# Fitting an antibody to the charged helices of a glutaredoxin

How does an antibody grip a largely helical surface where arginines, a glutamate and polar amides lie among aromatic rings? Charged and polar groups need partners to make up for the water they lose on binding, while nonpolar patches need a close fit. This is the problem posed by our target, a glutaredoxin family protein from Mycobacteriales.

Target sequence: MPEITVYGRPGCGQCLATTQHLTRRGVPHAYVDVSADPAGVEVVTSLGYQALPVVVAGDVHWSGYRHTRLQRLAEIHATCPDLAVLEPAAIDYLAGDPDA

Starting antibody Fv: VH: DVQLQESGPSLVKPSQTLSLTCSVTGDSILFQAWSWIRKFPGNRLEYMGYVYFEDRTYYNPSLKSRISITRDTSKNQYYLDLNSVTTEDTATYYCANDDREYWGQGTLVTVSA VL: DIVLTQSPATLSVTPGNSVSLSCRASQSIYHSLHWYQQKSHESPRLLIKFATVLHSGIPSRFSGSGSGTDFTLSINSVETEDFGMYFCQQSYSKSRTFGGGTKLEIK

In silico complex, binder last:
Amino acid sequence: MPEITVYGRPGCGQCLATTQHLTRRGVPHAYVDVSADPAGVEVVTSLGYQALPVVVAGDVHWSGYRHTRLQRLAEIHATCPDLAVLEPAAIDYLAGDPDA
Amino acid sequence: DVQLQESGPSLVKPSQTLSLTCSVTGDSILFQAWSWIRKFPGNRLEYMGYVYFEDRTYYNPSLKSRISITRDTSKNQYYLDLNSVTTEDTATYYCANDDREYWGQGTLVTVSA
Amino acid sequence: DIVLTQSPATLSVTPGNSVSLSCRASQSIYHSLHWYQQKSHESPRLLIKFATVLHSGIPSRFSGSGSGTDFTLSINSVETEDFGMYFCQQSYSKSRTFGGGTKLEIK
């Protein structure tokens, strides 16, 4: 699994829901508080986002609490634990939007 | 240690609304997703839907116009309302977390005149 | 709408023998297939998640295999407590449909 990073801020309900989802499912991740880290703000804005949380998992990223994407990320973690880079099938699955 | 328990009527008349409560202990419902699932006579299971963070929901399209799943985080409970029931809605109703790791014991609801 | 077809509908086995239960999906569902056991008058019990991952507390005689459209639950050396219904369920789509079940019974 590539490193998973959650960019958030204090008082952000969706940020907490995102990190608790990952923690409950045993998915390792880093948390960056953008209110305390200017480099974190630069990452979020360079990806084109204006709202938090922002999740980055290798080449895939999104903003907001995305229940289905977090479930899919946990599935990939459970089934493909040794990969340093997401395989194309995993990227397609993770980036998919079954809610559309 | 998470526990779920269904409660509500065991008998409902046709055309009425079936209303069930799931009480959750051992964890807060605030940041998880919570499901309703039913088993018909003849052992067929049907996923009904779920409610999650910020009261967002998913409903099975076969039930979409009749189903409502809601929650009350202050009571740590979530609810099923199924409108306009018929005898075909007779089933055992289960609450479960969205990963289906924890299930309630199930409650049989009979729809009969 | 994703349809899961389980076969056989009923499987008779003598304790100590091994069995395999089939679940086939109407479209590719990646690894998003889960297996449950349900005994009479009990709630379903999660056995295998994501096709191959043994759930915590489940005996190692249970195993899952497959991906895409064809999935198998295997029980090595069936024990008397293993008799009951077995269901597969997909989580690839939000509909989370279940298969029709396989009854495992004593021969």

All structures and binding effects here are computed, and none has been measured. HC and LC mark residues of the antibody's heavy and light chains, numbered sequentially along each chain; residues without a prefix belong to the target. Each mutant is built on and compared with the reference, the best design so far.

## LC p.Tyr30Trp and LC p.Ser32Arg

Together, these CDR-L1 swaps are predicted to destabilize the complex severely. In the reference, LC Tyr30 packs against Glu75 and Tyr93, and LC Ser32 hydrogen-bonds to both. The mutant cannot be placed on the target with confidence, so its contacts are unknown. The larger side chains may crowd this spot, but neither can be blamed alone.

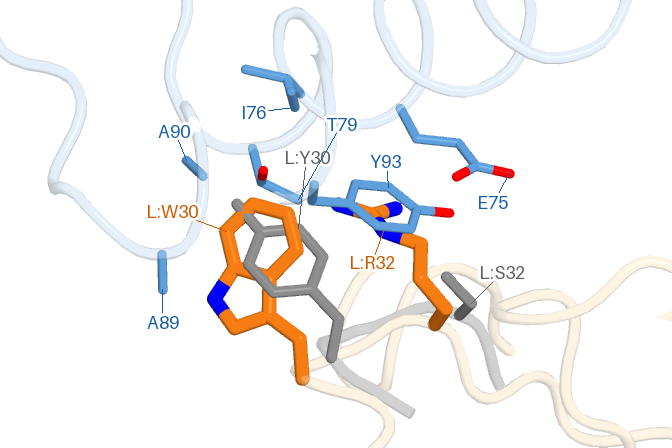
LC p.Tyr30Trp and LC p.Ser32Arg near Glu75 and Tyr93, with old side chains in gray, new ones in orange and target residues in blue. Only one of the repeated predictions is pictured each time, with dashes for its possible hydrogen bonds; the text goes by what most predictions agree on, which may be fewer bonds.

## HC p.Gln32Glu and LC p.Thr52Lys

Under these swaps, predicted affinity moves upward. HC Gln32, in CDR-H1, only packs against Arg24. Glutamate keeps that packing and adds salt bridges to Arg24 and Arg25. LC Lys52 in CDR-L2 grazes Thr79, where threonine has no lasting contact, and HC Phe53 picks up Tyr65. Charge pairing is the likeliest source of the gain, though the swaps are not separated. Both carry forward into the new reference.

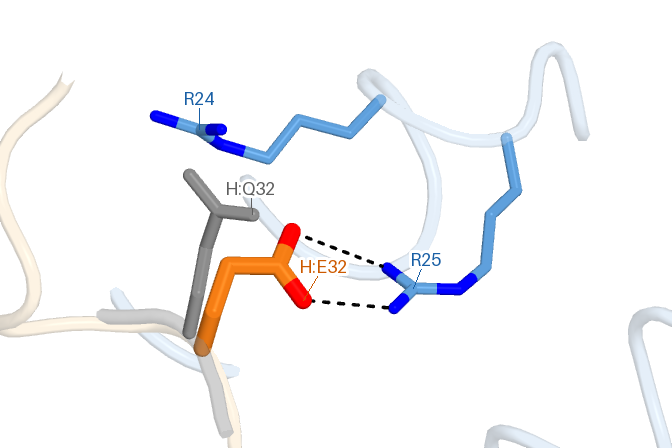
HC p.Gln32Glu beside Arg24 and Arg25.

## HC p.Tyr50Asn, HC p.Phe53Val and LC p.Ser32Thr

This mutant is expected to be a weaker binder than the reference. In CDR-H2, HC Asn50 gives up the tyrosine's packing on His67, while HC Val53 keeps Ala17 and Tyr65 but no longer reaches Gly13 or Gln14. LC Thr32 rests against Glu75 and Tyr93 without serine's hydrogen bonds. HC Asp98 also loses its bond to His67. Any of these losses could contribute, and the reference stays.

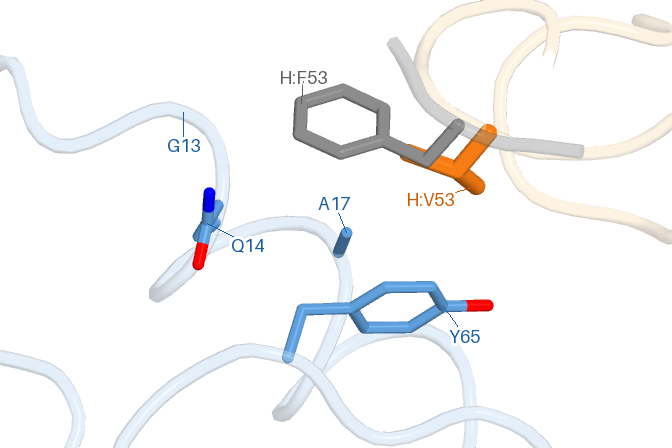
HC p.Phe53Val with Gly13, Gln14, Ala17 and Tyr65.

## HC p.Asp98Glu

Set against the reference, this mutant is predicted to bind tighter. HC Asp98, in CDR-H3, hydrogen-bonds to His67 and Gln71. Glutamate retains those bonds, packs on His67 and forms a salt bridge with Arg25. Its extra methylene plausibly makes it easier to serve all these partners at once. The swap joins the reference.

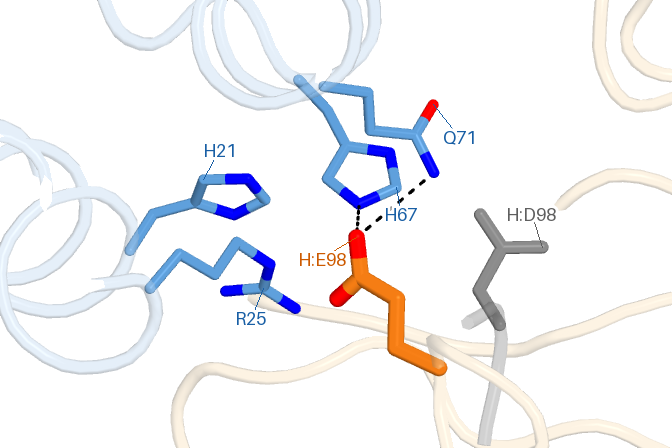
HC p.Asp98Glu among His21, Arg25, His67 and Gln71.

## HC p.Glu54Asp

The computed outcome of this swap is a strongly destabilized complex. HC Glu54, in CDR-H2, hydrogen-bonds to Gln14, whereas aspartate finds no steady partner. Nearby HC Arg56 also loses its bond to the Tyr65 backbone. The charge is unchanged, so reach appears to be what matters. Glutamate stays.

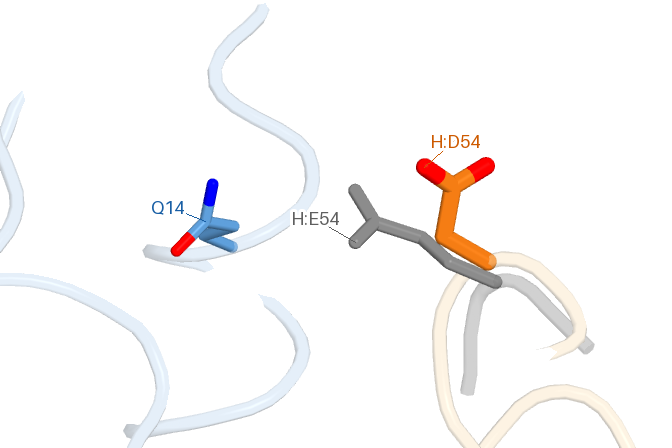
HC p.Glu54Asp beside Gln14.

## HC p.Tyr52Leu, HC p.Arg100Met and LC p.Ser95Asn

With these swaps, modelled affinity rises. HC Leu52 in CDR-H2 packs on Tyr65 and His67 just as tyrosine does, and HC Arg56 gains packing on Tyr65. HC position 100 in CDR-H3 and LC position 95 in CDR-L3 have no stable target contact before or after. Removing a positive charge might help against an arginine-bearing surface, but the contacts do little to explain the gain. All three swaps enter the reference.

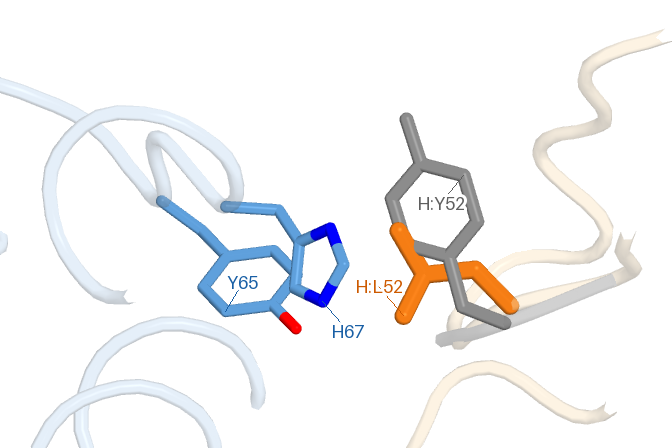
HC p.Tyr52Leu with Tyr65 and His67.

## HC p.Phe53His and HC p.Asp99Glu

This pair makes for a weaker predicted binder. HC His53 holds Ala17 and Tyr65 but loses phenylalanine's contacts with Gly13 and Gln14, and HC Arg56 stops packing on Tyr65. In CDR-H3, either acid at HC position 99 forms a salt bridge with Arg25. The smaller, more polar ring is therefore the likelier cause, and neither swap is kept.

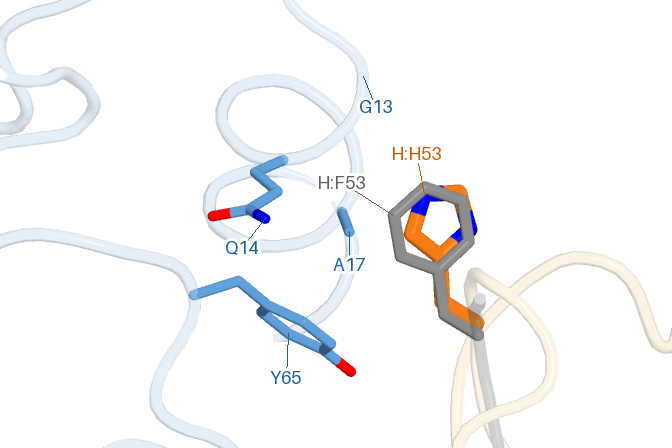
HC p.Phe53His with Gly13, Gln14, Ala17 and Tyr65.

## HC p.Arg56Asn

Compared with the reference, this mutant is expected to bind more weakly. HC Arg56 lies against Tyr65 and hydrogen-bonds to its backbone; asparagine does neither, probably because it is too short. HC Glu54 also loses packing on Gln14, and LC Lys94 trades its salt bridge with the target's Asp99 for a backbone hydrogen bond. Arginine remains.

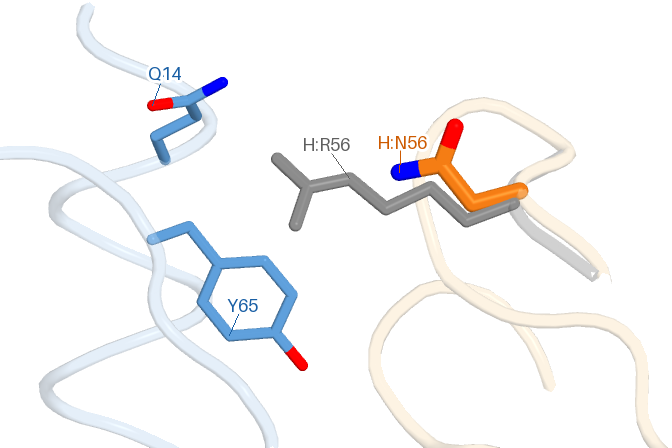
HC p.Arg56Asn near Gln14 and Tyr65.

## HC p.Leu52Glu, HC p.Glu54Asp and HC p.Glu98Asp

In the model, this combination greatly destabilizes the complex. HC Glu52 hydrogen-bonds to Tyr65 and His67 but loses leucine's packing on Tyr65, and HC Asp54 again lets go of Gln14. HC Asp98 keeps all of glutamate's contacts, even the Arg25 salt bridge, so length is not essential for reaching that arginine.

The swap at HC position 54 is costly on its own and could account for much of the drop. Partly burying a charge at HC position 52 may add to it. The reference is unchanged.

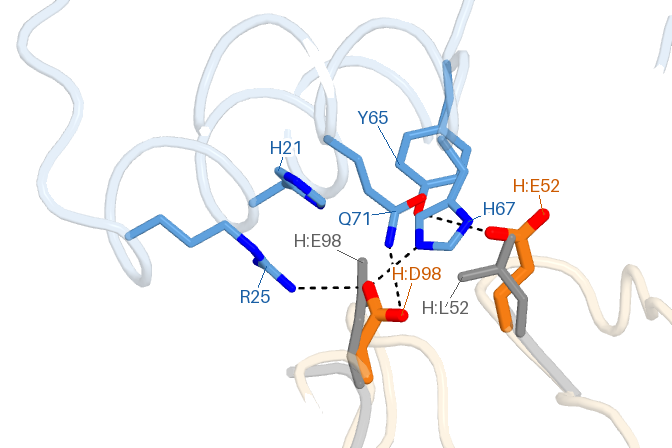
HC p.Glu98Asp and HC p.Leu52Glu with Arg25, Tyr65, His67 and Gln71.

## HC p.Phe53Met, HC p.Glu98Leu and LC p.Phe50Ser

These swaps move predicted affinity downward. HC Met53 preserves phenylalanine's contacts. HC Leu98, however, forfeits the Arg25 salt bridge and only brushes His67 and Gln71. In CDR-L2, LC Phe50 covers Glu75, Ala78 and Thr79, while serine hardly meets that helix. New contacts from LC Tyr30, LC Lys52 and LC Val53 apparently fail to compensate, and the mutant is set aside.

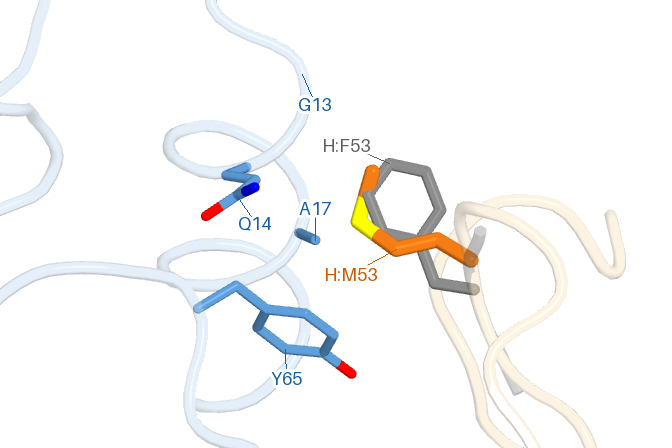
HC p.Phe53Met with Gly13, Gln14, Ala17 and Tyr65.

## HC p.Glu32Tyr, LC p.Tyr30Ile and LC p.Tyr92Trp

This mutant is modelled as a much weaker binder. HC Tyr32 packs on Arg24 and hydrogen-bonds to Gln20, but lacks glutamate's salt bridges to Arg24 and Arg25. LC Ile30 keeps Tyr93 while losing Glu75 and Ile76. In CDR-L3, LC Trp92 still packs on Tyr93, but the backbone hydrogen bond to Arg72 disappears. With losses on both chains, the blame cannot be apportioned. None is kept.

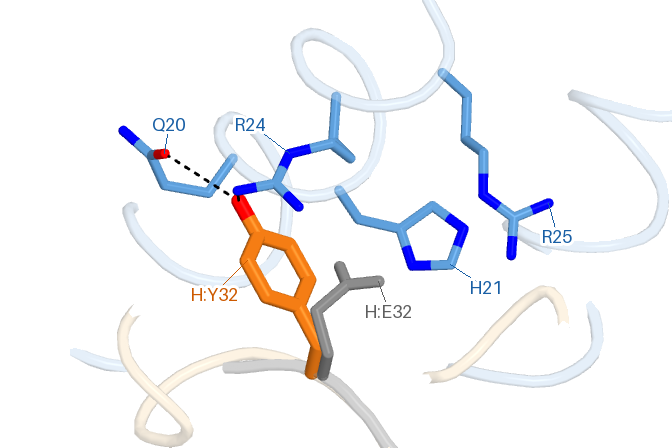
HC p.Glu32Tyr with Gln20, His21, Arg24 and Arg25.

## HC p.Glu54Asp and LC p.Arg96Gln

Next to the reference, this mutant's predicted binding is weaker. HC Asp54 only skims Gln14, without the hydrogen bond, and its neighbors HC Phe53 and HC Arg56 lose packing on Gly13 and Tyr65, respectively. LC Gln96 in CDR-L3 drops arginine's faint contact with Gln71. HC Glu32 and HC Glu98 gain contacts with His21, which may explain why the drop is milder than in the other HC Asp54 mutants. The reference stands.

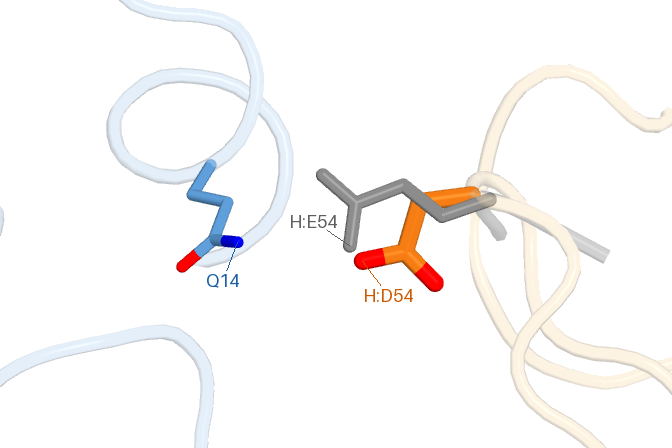
HC p.Glu54Asp and the target's Gln14.

## HC p.Ala33Asn and LC p.Ser32Asn

The expected result of this pair is a far less stable complex. HC Asn33 in CDR-H1 hydrogen-bonds to His67, which alanine scarcely touches. LC Asn32 keeps serine's bonds to Glu75 but loses the one to Tyr93. HC Arg56 packing on Tyr65 and the LC Lys94 salt bridge to the target's Asp99 also vanish. The larger side chains may nudge the antibody out of position, though the contacts only partly explain so large a drop. Both swaps are discarded.

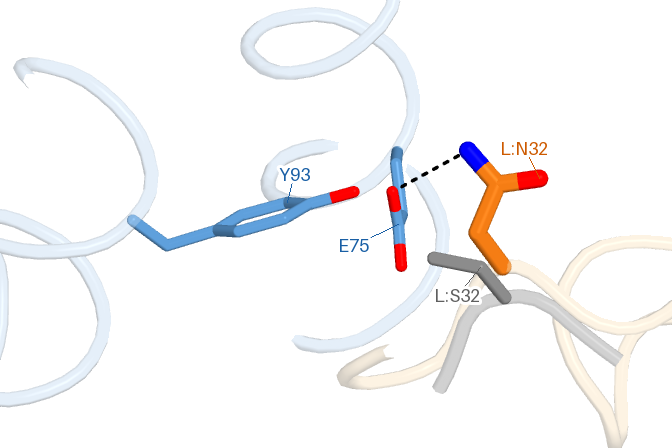
LC p.Ser32Asn beside Glu75 and Tyr93.

## HC p.Asp27His

Under this swap, computed affinity falls. HC Asp27, in CDR-H1, forms a salt bridge with Arg24, while histidine makes no lasting contact. The other acids change partners too: HC Glu98 gains Arg24 but loses its Gln71 bond, and HC Glu32 loses Arg25. This suggests that the acids work as a network. Aspartate is retained.

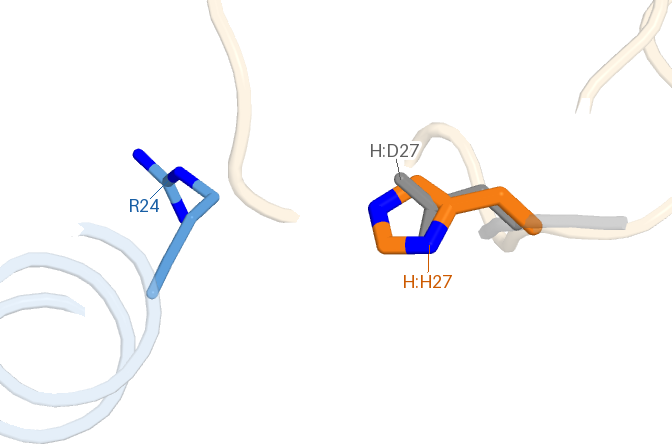
HC p.Asp27His beside Arg24.

## LC p.Tyr30Phe

This mutant is predicted to be about as effective a binder as the reference. Phenylalanine keeps the packing on Glu75 and Tyr93 and loses only Ile76, so the hydroxyl seems to contribute little. With no clear gain, tyrosine stays.

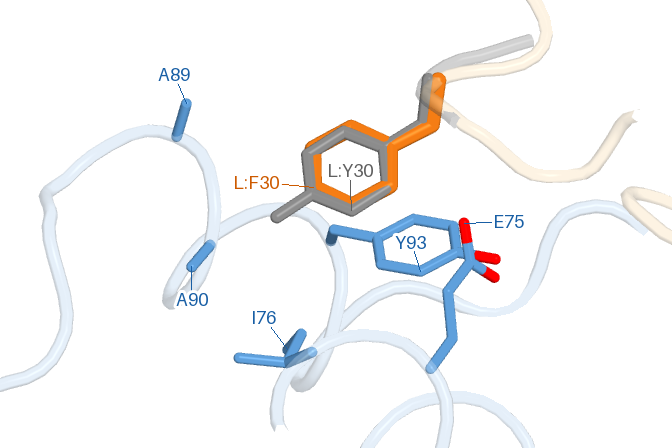
LC p.Tyr30Phe with Glu75, Ile76 and Tyr93.

## The final design

The best design overall carries HC p.Gln32Glu, HC p.Tyr52Leu, HC p.Asp98Glu, HC p.Arg100Met, LC p.Thr52Lys and LC p.Ser95Asn. It is predicted to bind far better than the starting antibody, with a confidently modelled interface.

Final sequence: VH: DVQLQESGPSLVKPSQTLSLTCSVTGDSILFEAWSWIRKFPGNRLEYMGYVLFEDRTYYNPSLKSRISITRDTSKNQYYLDLNSVTTEDTATYYCANEDMEYWGQGTLVTVSA VL: DIVLTQSPATLSVTPGNSVSLSCRASQSIYHSLHWYQQKSHESPRLLIKFAKVLHSGIPSRFSGSGSGTDFTLSINSVETEDFGMYFCQQSYSKNRTFGGGTKLEIK

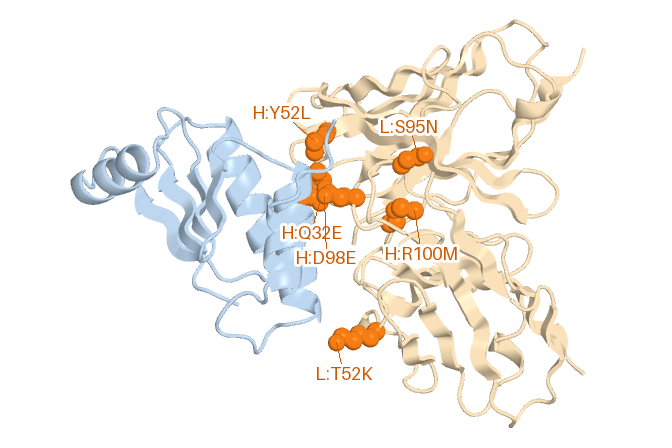
The final complex, with the target in pale blue, the antibody in pale orange and side chains that differ from the start as orange spheres.

## What this target wants

The predictions favor acids around Arg24 and Arg25: HC Asp27, HC Glu32, HC Glu98 and HC Asp99, with HC Glu98 also bonding to His67 and Gln71. In CDR-H2 they favor long polar side chains, HC Glu54 for Gln14 and HC Arg56 for Tyr65. Alongside these, HC Leu52 covers Tyr65 and His67, and a large nonpolar residue, HC Phe53, spans Gly13, Gln14, Ala17 and Tyr65.

On the light chain, the predictions favor tyrosine or phenylalanine at LC position 30 and a small hydrogen-bonding LC Ser32, both facing Glu75 and Tyr93. LC Phe50 and LC Tyr92 supply further aromatic packing. The evidence for LC positions 32, 50 and 92, and for HC positions 32, 52 and 53, comes only from combined swaps.

The models argue against removing acids near the arginine pair, shortening HC Glu54 or HC Arg56 and, less certainly, enlarging LC Ser32. A new hydrogen bond is no guarantee of better predicted binding when established contacts are lost along the way.